# Tuning a minibinder against a DUF148 protein

The target is a DUF148 domain-containing protein from *Nippostrongylus brasiliensis*.

Target sequence: MNKALLTAVLALTATAHFHGKDHEHGPHGHHHHHHGPPPPPYLKNVTDDARKEFFSIVKSKNITIAEIRKAVLEWGEKYGIKDQVEQFEEDRKKFIEEFKKNVTELIEQLPTAFEKFSAIKEDLSLTHPEQEDKLEELQAGRPEVYHVLKAAFHQFGPPGHGHHHGGKFKGGRKPHHPPSSSEEADEKDEE

Starting binder: QNLLRRIIRIVFRLFMERLRENARESGYSPEEAEDLYWLYQPEFDEILEEFDDFFRRRRRRRR

The two are predicted to dock like this:
């Protein structure tokens, strides 16, 4: 499950990584590398005080996003790395454009994936182990697509929340997640 | 329609988890890895807006 999730992100986020690491034979047969987005490389090359200042700027809540971007460029100039900051901003924009393209392609593939998944679920000629095997094969062929599809089923399927253990029987009837979901203090902002 | 926004948010959450893992492997502290979220959050807000606009226009063009 977590591997399928990671694979889906890597497949959806095209990354242009340098070929600096000698991998064993892996699933890197395509043009894309499976490393996902890198952190800014220039933060490793500055003092701890400069790093703290950087994060203080990007976390600012009292200025606009445009002002934050300007302040990051000024920070880069102050510490003599403005070109590196500008290069990363360009690389980030290119990465985001490829990400948008991959998300669009994913969204277009979901109806067909749903139909294939449903056909296996509705095949009454299968035993339960046979159905599980076919679903696993289907998902392995397009892990990124089926991971998103399953997350949507989880979102729109029978609710697993809203009940503590206060139901009349505690047997995982509402098995959304193992957590008891008895502490949802994050709901305060909606009011 | 909220389904597409939810799908994009799922993918963004996965993207952020990978970013944090890459940062940890590069020697960033856990707090710094969490704070890297702010470099990408405005981009994802723009993506959500673009997808909302795209689907809004397709509804109008449909007849």

All structures and binding effects here are model predictions, so experiments could tell a different story.

## Round 1: I7Y + L36V

The binder's Ile7, in helix 1, touches target Leu110, while its Leu36, in helix 2, rests against target Pro39, Pro40 and Phe55. With both mutated, predicted affinity falls, so the starting binder remains the working design.

Tyr7 reaches further, adding target Val148 and Ala152, and Val36 keeps the same partners. The tyrosine may be too bulky or the valine too short, but the contacts don't settle it.

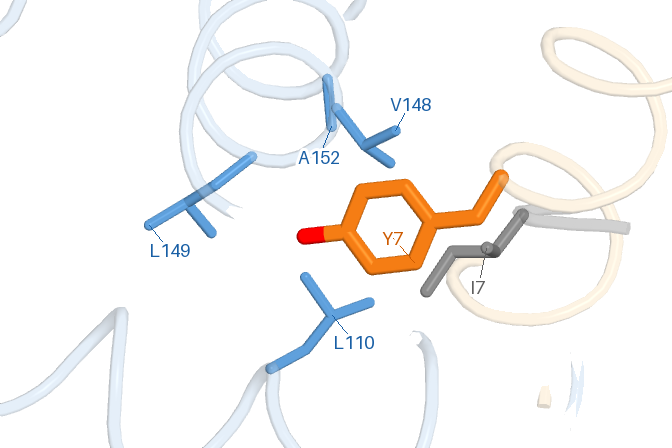
I7Y beside target Leu110, Val148 and Ala152, with the old side chain gray, the new one orange and target residues blue. Only one of the repeated predictions is pictured each time, with dashes for its possible hydrogen bonds; a bond that most other predictions lack is treated as absent in the text.

## Round 2: V11I + Y28F

Binder Val11 contacts target Leu12 and Phe99. Tyr28, in the binder's loop, lies against target Pro39, Leu43, Lys44 and Arg51 and hydrogen-bonds to the Pro40 backbone. The pair ranks better and is carried forward.

Ile11 sits against target Phe99 and Val103, where an extra carbon may improve the fit. Phe28 keeps the ring's contacts without the hydrogen bond, which therefore seems dispensable. Either mutation could be responsible.

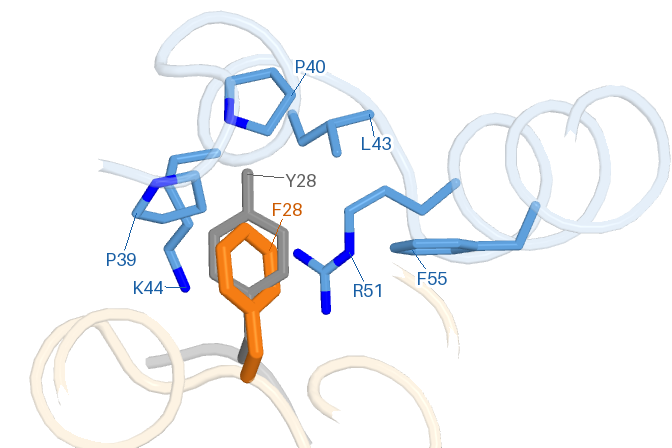
Y28F among target Pro39, Pro40, Leu43, Lys44 and Arg51.

## Round 3: N22V + R58K

Binder Asn22 hydrogen-bonds to the backbone of target Pro37, and binder Arg58 forms a salt bridge with target Glu108. Predicted affinity is lower, and both mutations are dropped.

Lys58 preserves the bridge, whereas Val22 trades the hydrogen bond for contact with target Pro39. Leaving that loop backbone without its polar partner is a plausible cause, though neither mutation is tried alone.

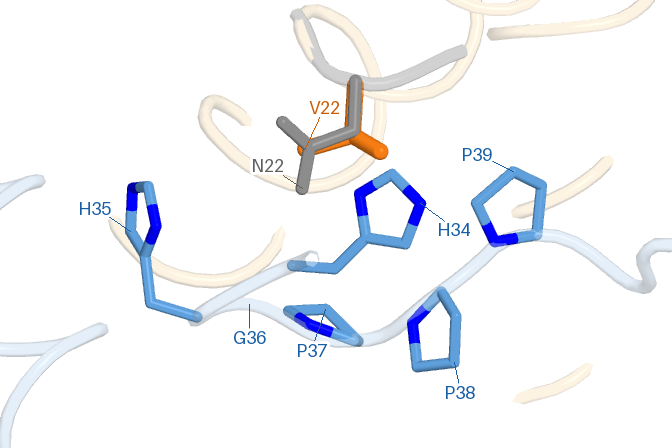
N22V next to the target loop from His34 to Pro39.

## Round 4: A23R

Ala23, late in the binder's first helix, touches target Pro39. Arginine here brings a large predicted loss and is discarded.

The model cannot place this binder with confidence, so there are no new contacts to interpret. A long, charged side chain probably fits badly where a methyl group meets a proline ring.

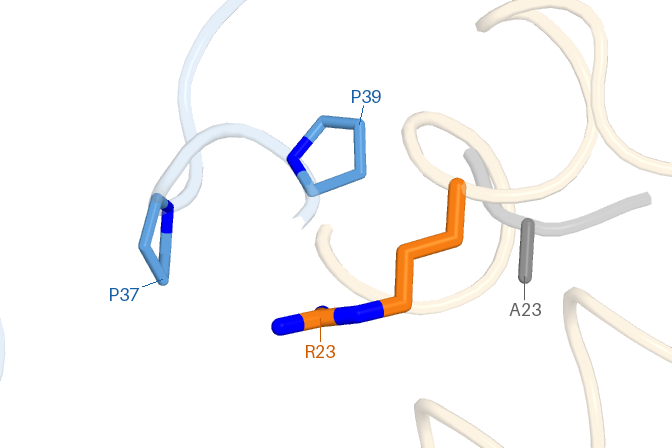
A23R with target Pro37 and Pro39.

## Round 5: R13K

Binder Arg13 only grazes target Gln155. Lysine leaves predicted affinity essentially unchanged, and the working design keeps arginine.

The binder shifts, and Lys13 makes no consistent contact with the target. This position appears to contribute little directly.

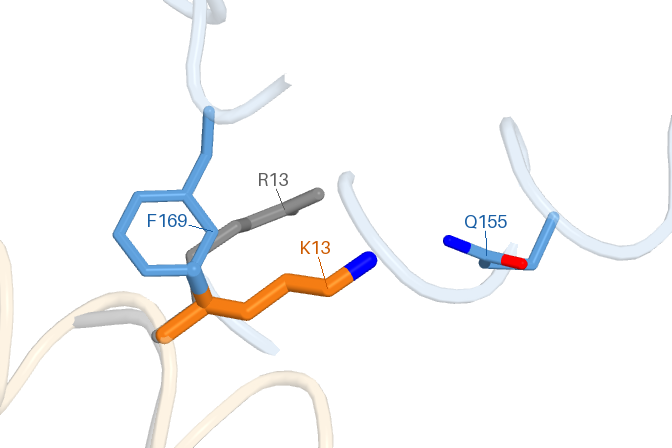
R13K near target Gln155 and Phe169, with the old binder superimposed on the new pose.

## Round 6: A23S

Serine now replaces the binder alanine that meets target Pro39. It ranks worse, so Ala23 stays.

Ser23 still touches the proline, but binder Arg18 loses its hydrogen bond to the target His35 backbone, and binder Phe12 leaves target Phe99. Taken with the arginine result, this suggests the site prefers something both small and nonpolar.

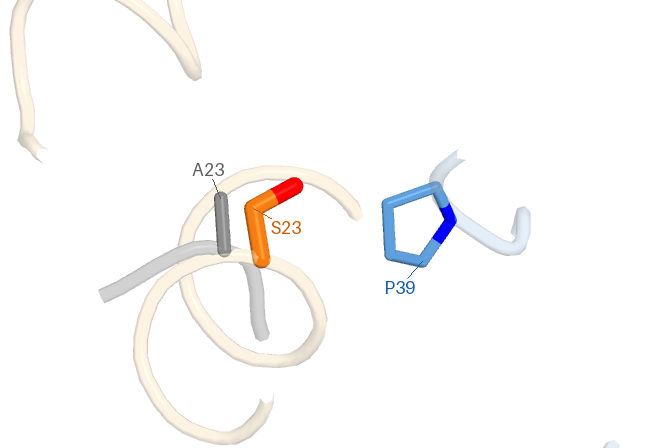
A23S beside target Pro39.

## Round 7: F15E

Binder Phe15, midway along helix 1, lies against target Pro37, Phe95 and Phe99. Predicted affinity rises with glutamate, which joins the working design.

Glu15 still touches both phenylalanines. The binder repositions, bringing its Ile11, Leu39 and Tyr40 against target Leu106, Phe54 and Phe95, respectively. Removing the ring may allow better seating, but the contacts don't explain why a charge suits these hydrophobic neighbors.

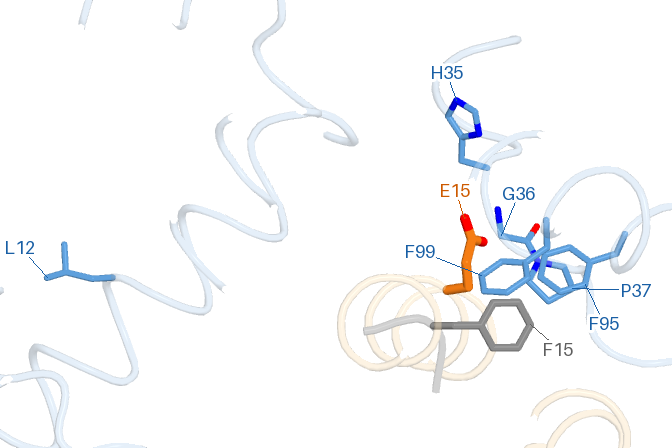
F15E with target Pro37, Phe95 and Phe99.

## Round 8: A23F + L39V

Binder Ala23 faces target Pro39, and binder Leu39 nestles among target Pro40, Phe54, Val58 and Phe88. The combination is expected to reduce affinity sharply and is set aside.

The pose moves, with Phe23 still on the proline and Val39 reaching only Phe88. Crowding at position 23 would fit the earlier rounds, and valine may also be too short for its pocket.

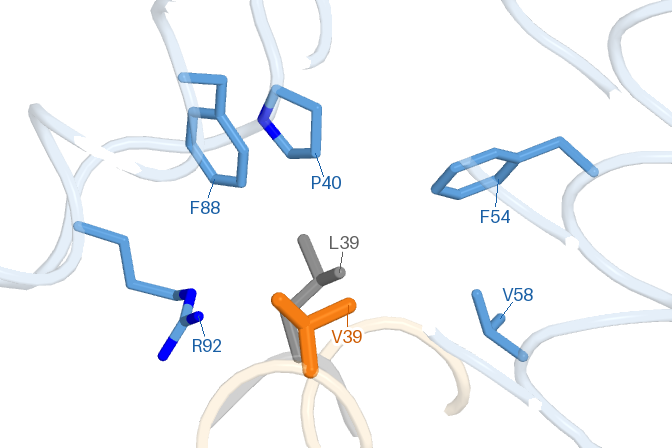
L39V amid target Pro40, Phe54, Val58 and Phe88.

## Round 9: L14M + E43D

Binder Leu14 has no stable target partner at this stage. Binder Glu43 forms salt bridges with target Arg69 and Arg92 and touches Ile96. The result is a predicted gain, and both mutations are kept.

Met14 reaches target His147 and Val148, while the shorter Asp43 retains all three partners. Binder Arg18 also gains a salt bridge to target Glu144. Methionine's flexible reach may help, although its effect can't be separated from the aspartate's.

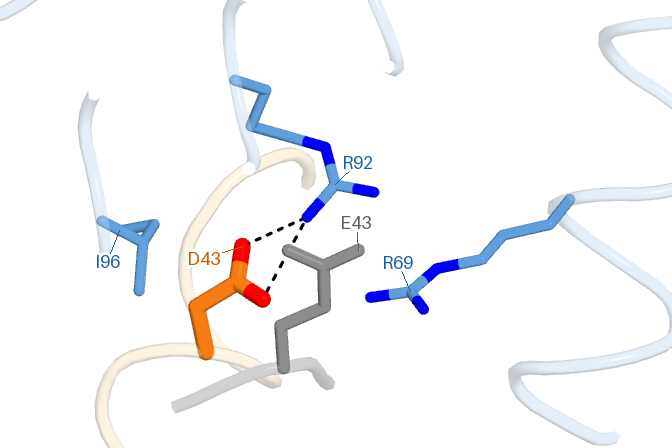
E43D with target Arg69, Arg92 and Ile96.

## Round 10: F12A + L36Y

Binder Phe12 leans on target Phe99, and binder Leu36 on target Pro39, Pro40 and Phe55. This variant ranks far worse and goes no further.

Ala12 hardly reaches Phe99. Tyr36 hydrogen-bonds to the backbone of target Pro37 and Pro38 but loses Phe55. The binder shifts, and its Arg18 parts from target Glu144. The new hydrogen bonds apparently fail to offset hydrophobic packing lost at one or both sites.

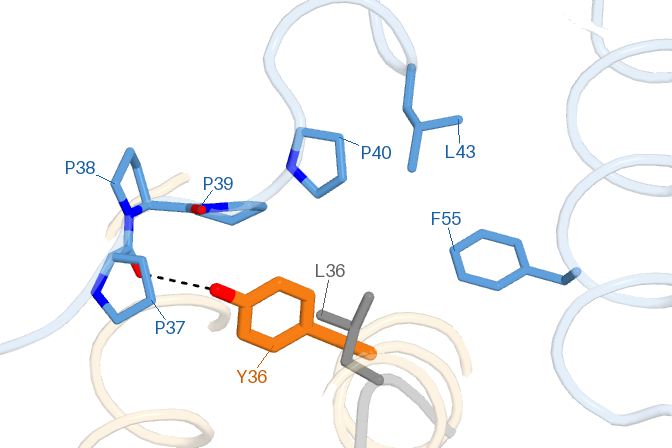
L36Y with target Pro37 through Pro40 and Phe55.

## Round 11: E15M

Binder Glu15 currently touches target Pro37, Phe95 and Phe99. Methionine lowers predicted affinity, so glutamate remains.

Met15 contacts only Phe99, and the bridge from binder Arg18 to target Glu144 disappears. Glutamate has now outranked two hydrophobic residues, perhaps because it helps orient Arg18, about one helical turn away.

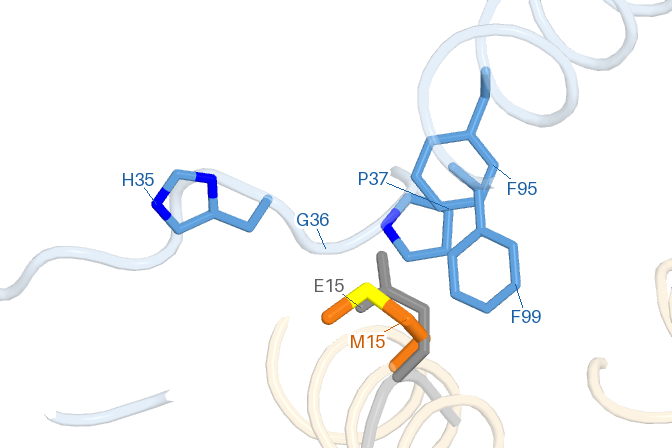
E15M near target Pro37, Phe95 and Phe99.

## Round 12: L3M + F51I

Leu3, at the binder's N-terminal end, touches target Leu5, Ala8 and Phe156. Phe51, in binder helix 2, touches target Val103, Thr104 and Ile107. Predicted affinity is higher, and this becomes the working design.

Met3 contacts target Ala4, Ala8 and Phe156, and Ile51 contacts target Lys100 and Val103. Binder Phe44 and Ile47 pick up target Ile96, and binder Phe54 picks up target Thr104. A smaller residue at 51 may let helix 2 settle closer, though Met3 could contribute too.

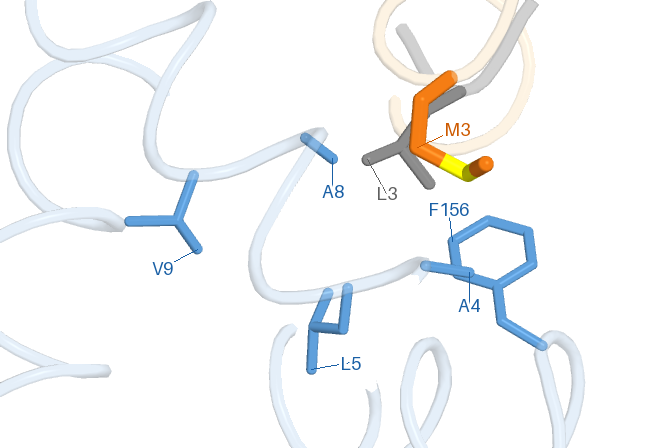
L3M with target Ala4, Leu5, Ala8 and Phe156.

## Round 13: R9N + I47T

Binder Arg9 makes no lasting target contact, while binder Ile47 touches target Ile96 and Lys100. Predicted affinity holds about level, and neither mutation is adopted.

Asn9 likewise stays off the interface, and Thr47 keeps only Lys100. The lost contact with Ile96 seems to matter little.

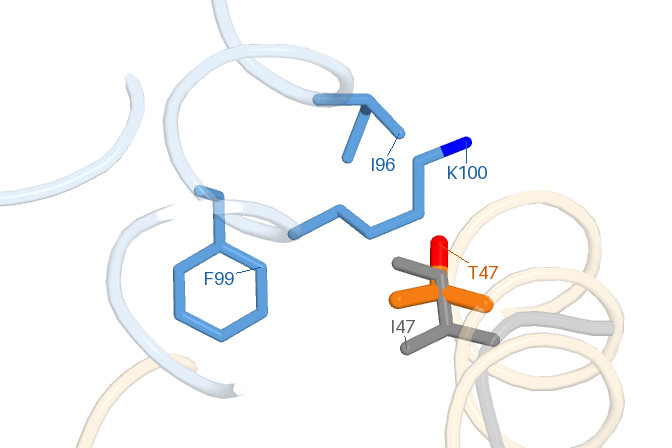
I47T near target Ile96, Phe99 and Lys100.

## Round 14: L36I + I47T

The same threonine replaces binder Ile47, beside target Ile96 and Lys100, this time paired with isoleucine for binder Leu36, which meets target Pro39, Pro40 and Phe55. The ranking is much the same, so the working design stands.

Ile36 keeps all three partners, and Thr47 again loses Ile96. Position 36 appears to tolerate an aliphatic side chain of equal size.

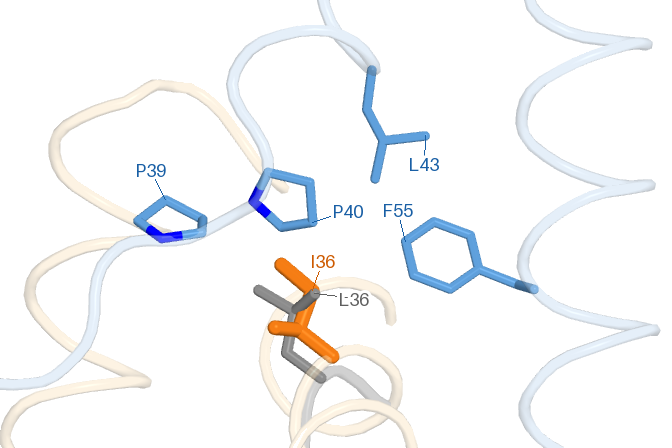
L36I with target Pro39, Pro40 and Phe55.

## Round 15: D35L

Binder Asp35 touches target Phe55 and forms a salt bridge with target Lys59. With leucine, predicted affinity falls steeply, and the mutation is rejected.

Leu35 adds target Val58 but cannot pair with the lysine's charge. The pose shifts, and binder Ile11, Glu15 and Arg18 each lose a contact. The salt bridge probably helps hold the whole binder in register.

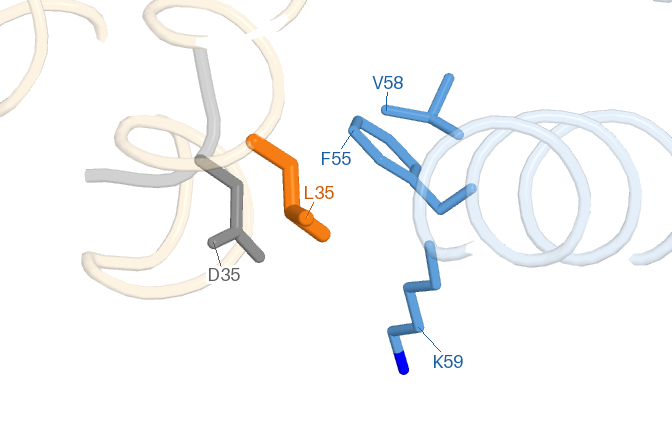
D35L with target Phe55, Val58 and Lys59.

## The final design

The best design comes from round 12 and carries L3M + V11I + L14M + F15E + Y28F + E43D + F51I. Its predicted affinity is far higher than the starting binder's, and its interface is modelled with confidence.

Final binder: QNMLRRIIRIIFRMEMERLRENARESGFSPEEAEDLYWLYQPDFDEILEEIDDFFRRRRRRRR

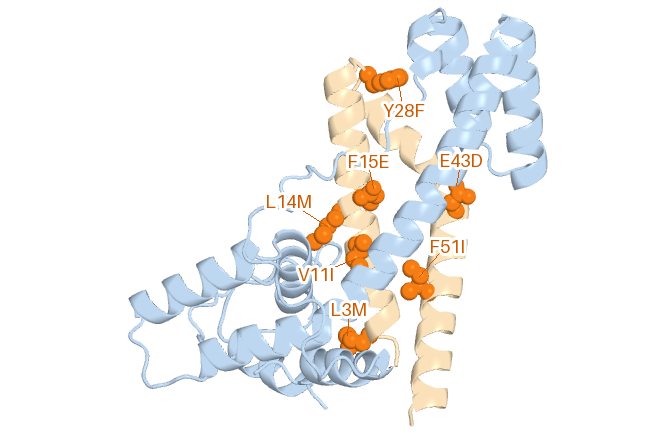
The final complex, with the target pale blue, the binder pale orange and side chains that differ from the start as orange spheres.

## What this target wants

The predictions favor a broad hydrophobic face. Binder Ile11, Phe12, Phe44 and Ile51 cover the target helix around Phe99 and Val103, binder Met3 meets target Phe156, and binder Met14 meets target His147 and Val148. Along the target's proline-rich loop, they favor binder Ala23, Phe28, leucine or isoleucine at 36, and Leu39. Apart from position 23, these preferences rest on paired mutations or modelled contacts alone.

The favored design also keeps polar anchors. Binder Asp35 with target Lys59 has the most direct support. Binder Asp43 pairs with target Arg69 and Arg92, binder Arg18 with target Glu144, and binder Asn22 with the target's loop backbone. At binder position 15, glutamate is preferred to phenylalanine or methionine despite its aromatic neighbors.

Binder positions 9, 13 and 47 look tolerant of the substitutions tried. The predictions argue against bulk or polarity at 23 and against trading the charge at 35 for extra hydrophobic contact. More tentatively, they disfavor trimming binder Phe12 or Leu39 and placing tyrosine at 7 or 36.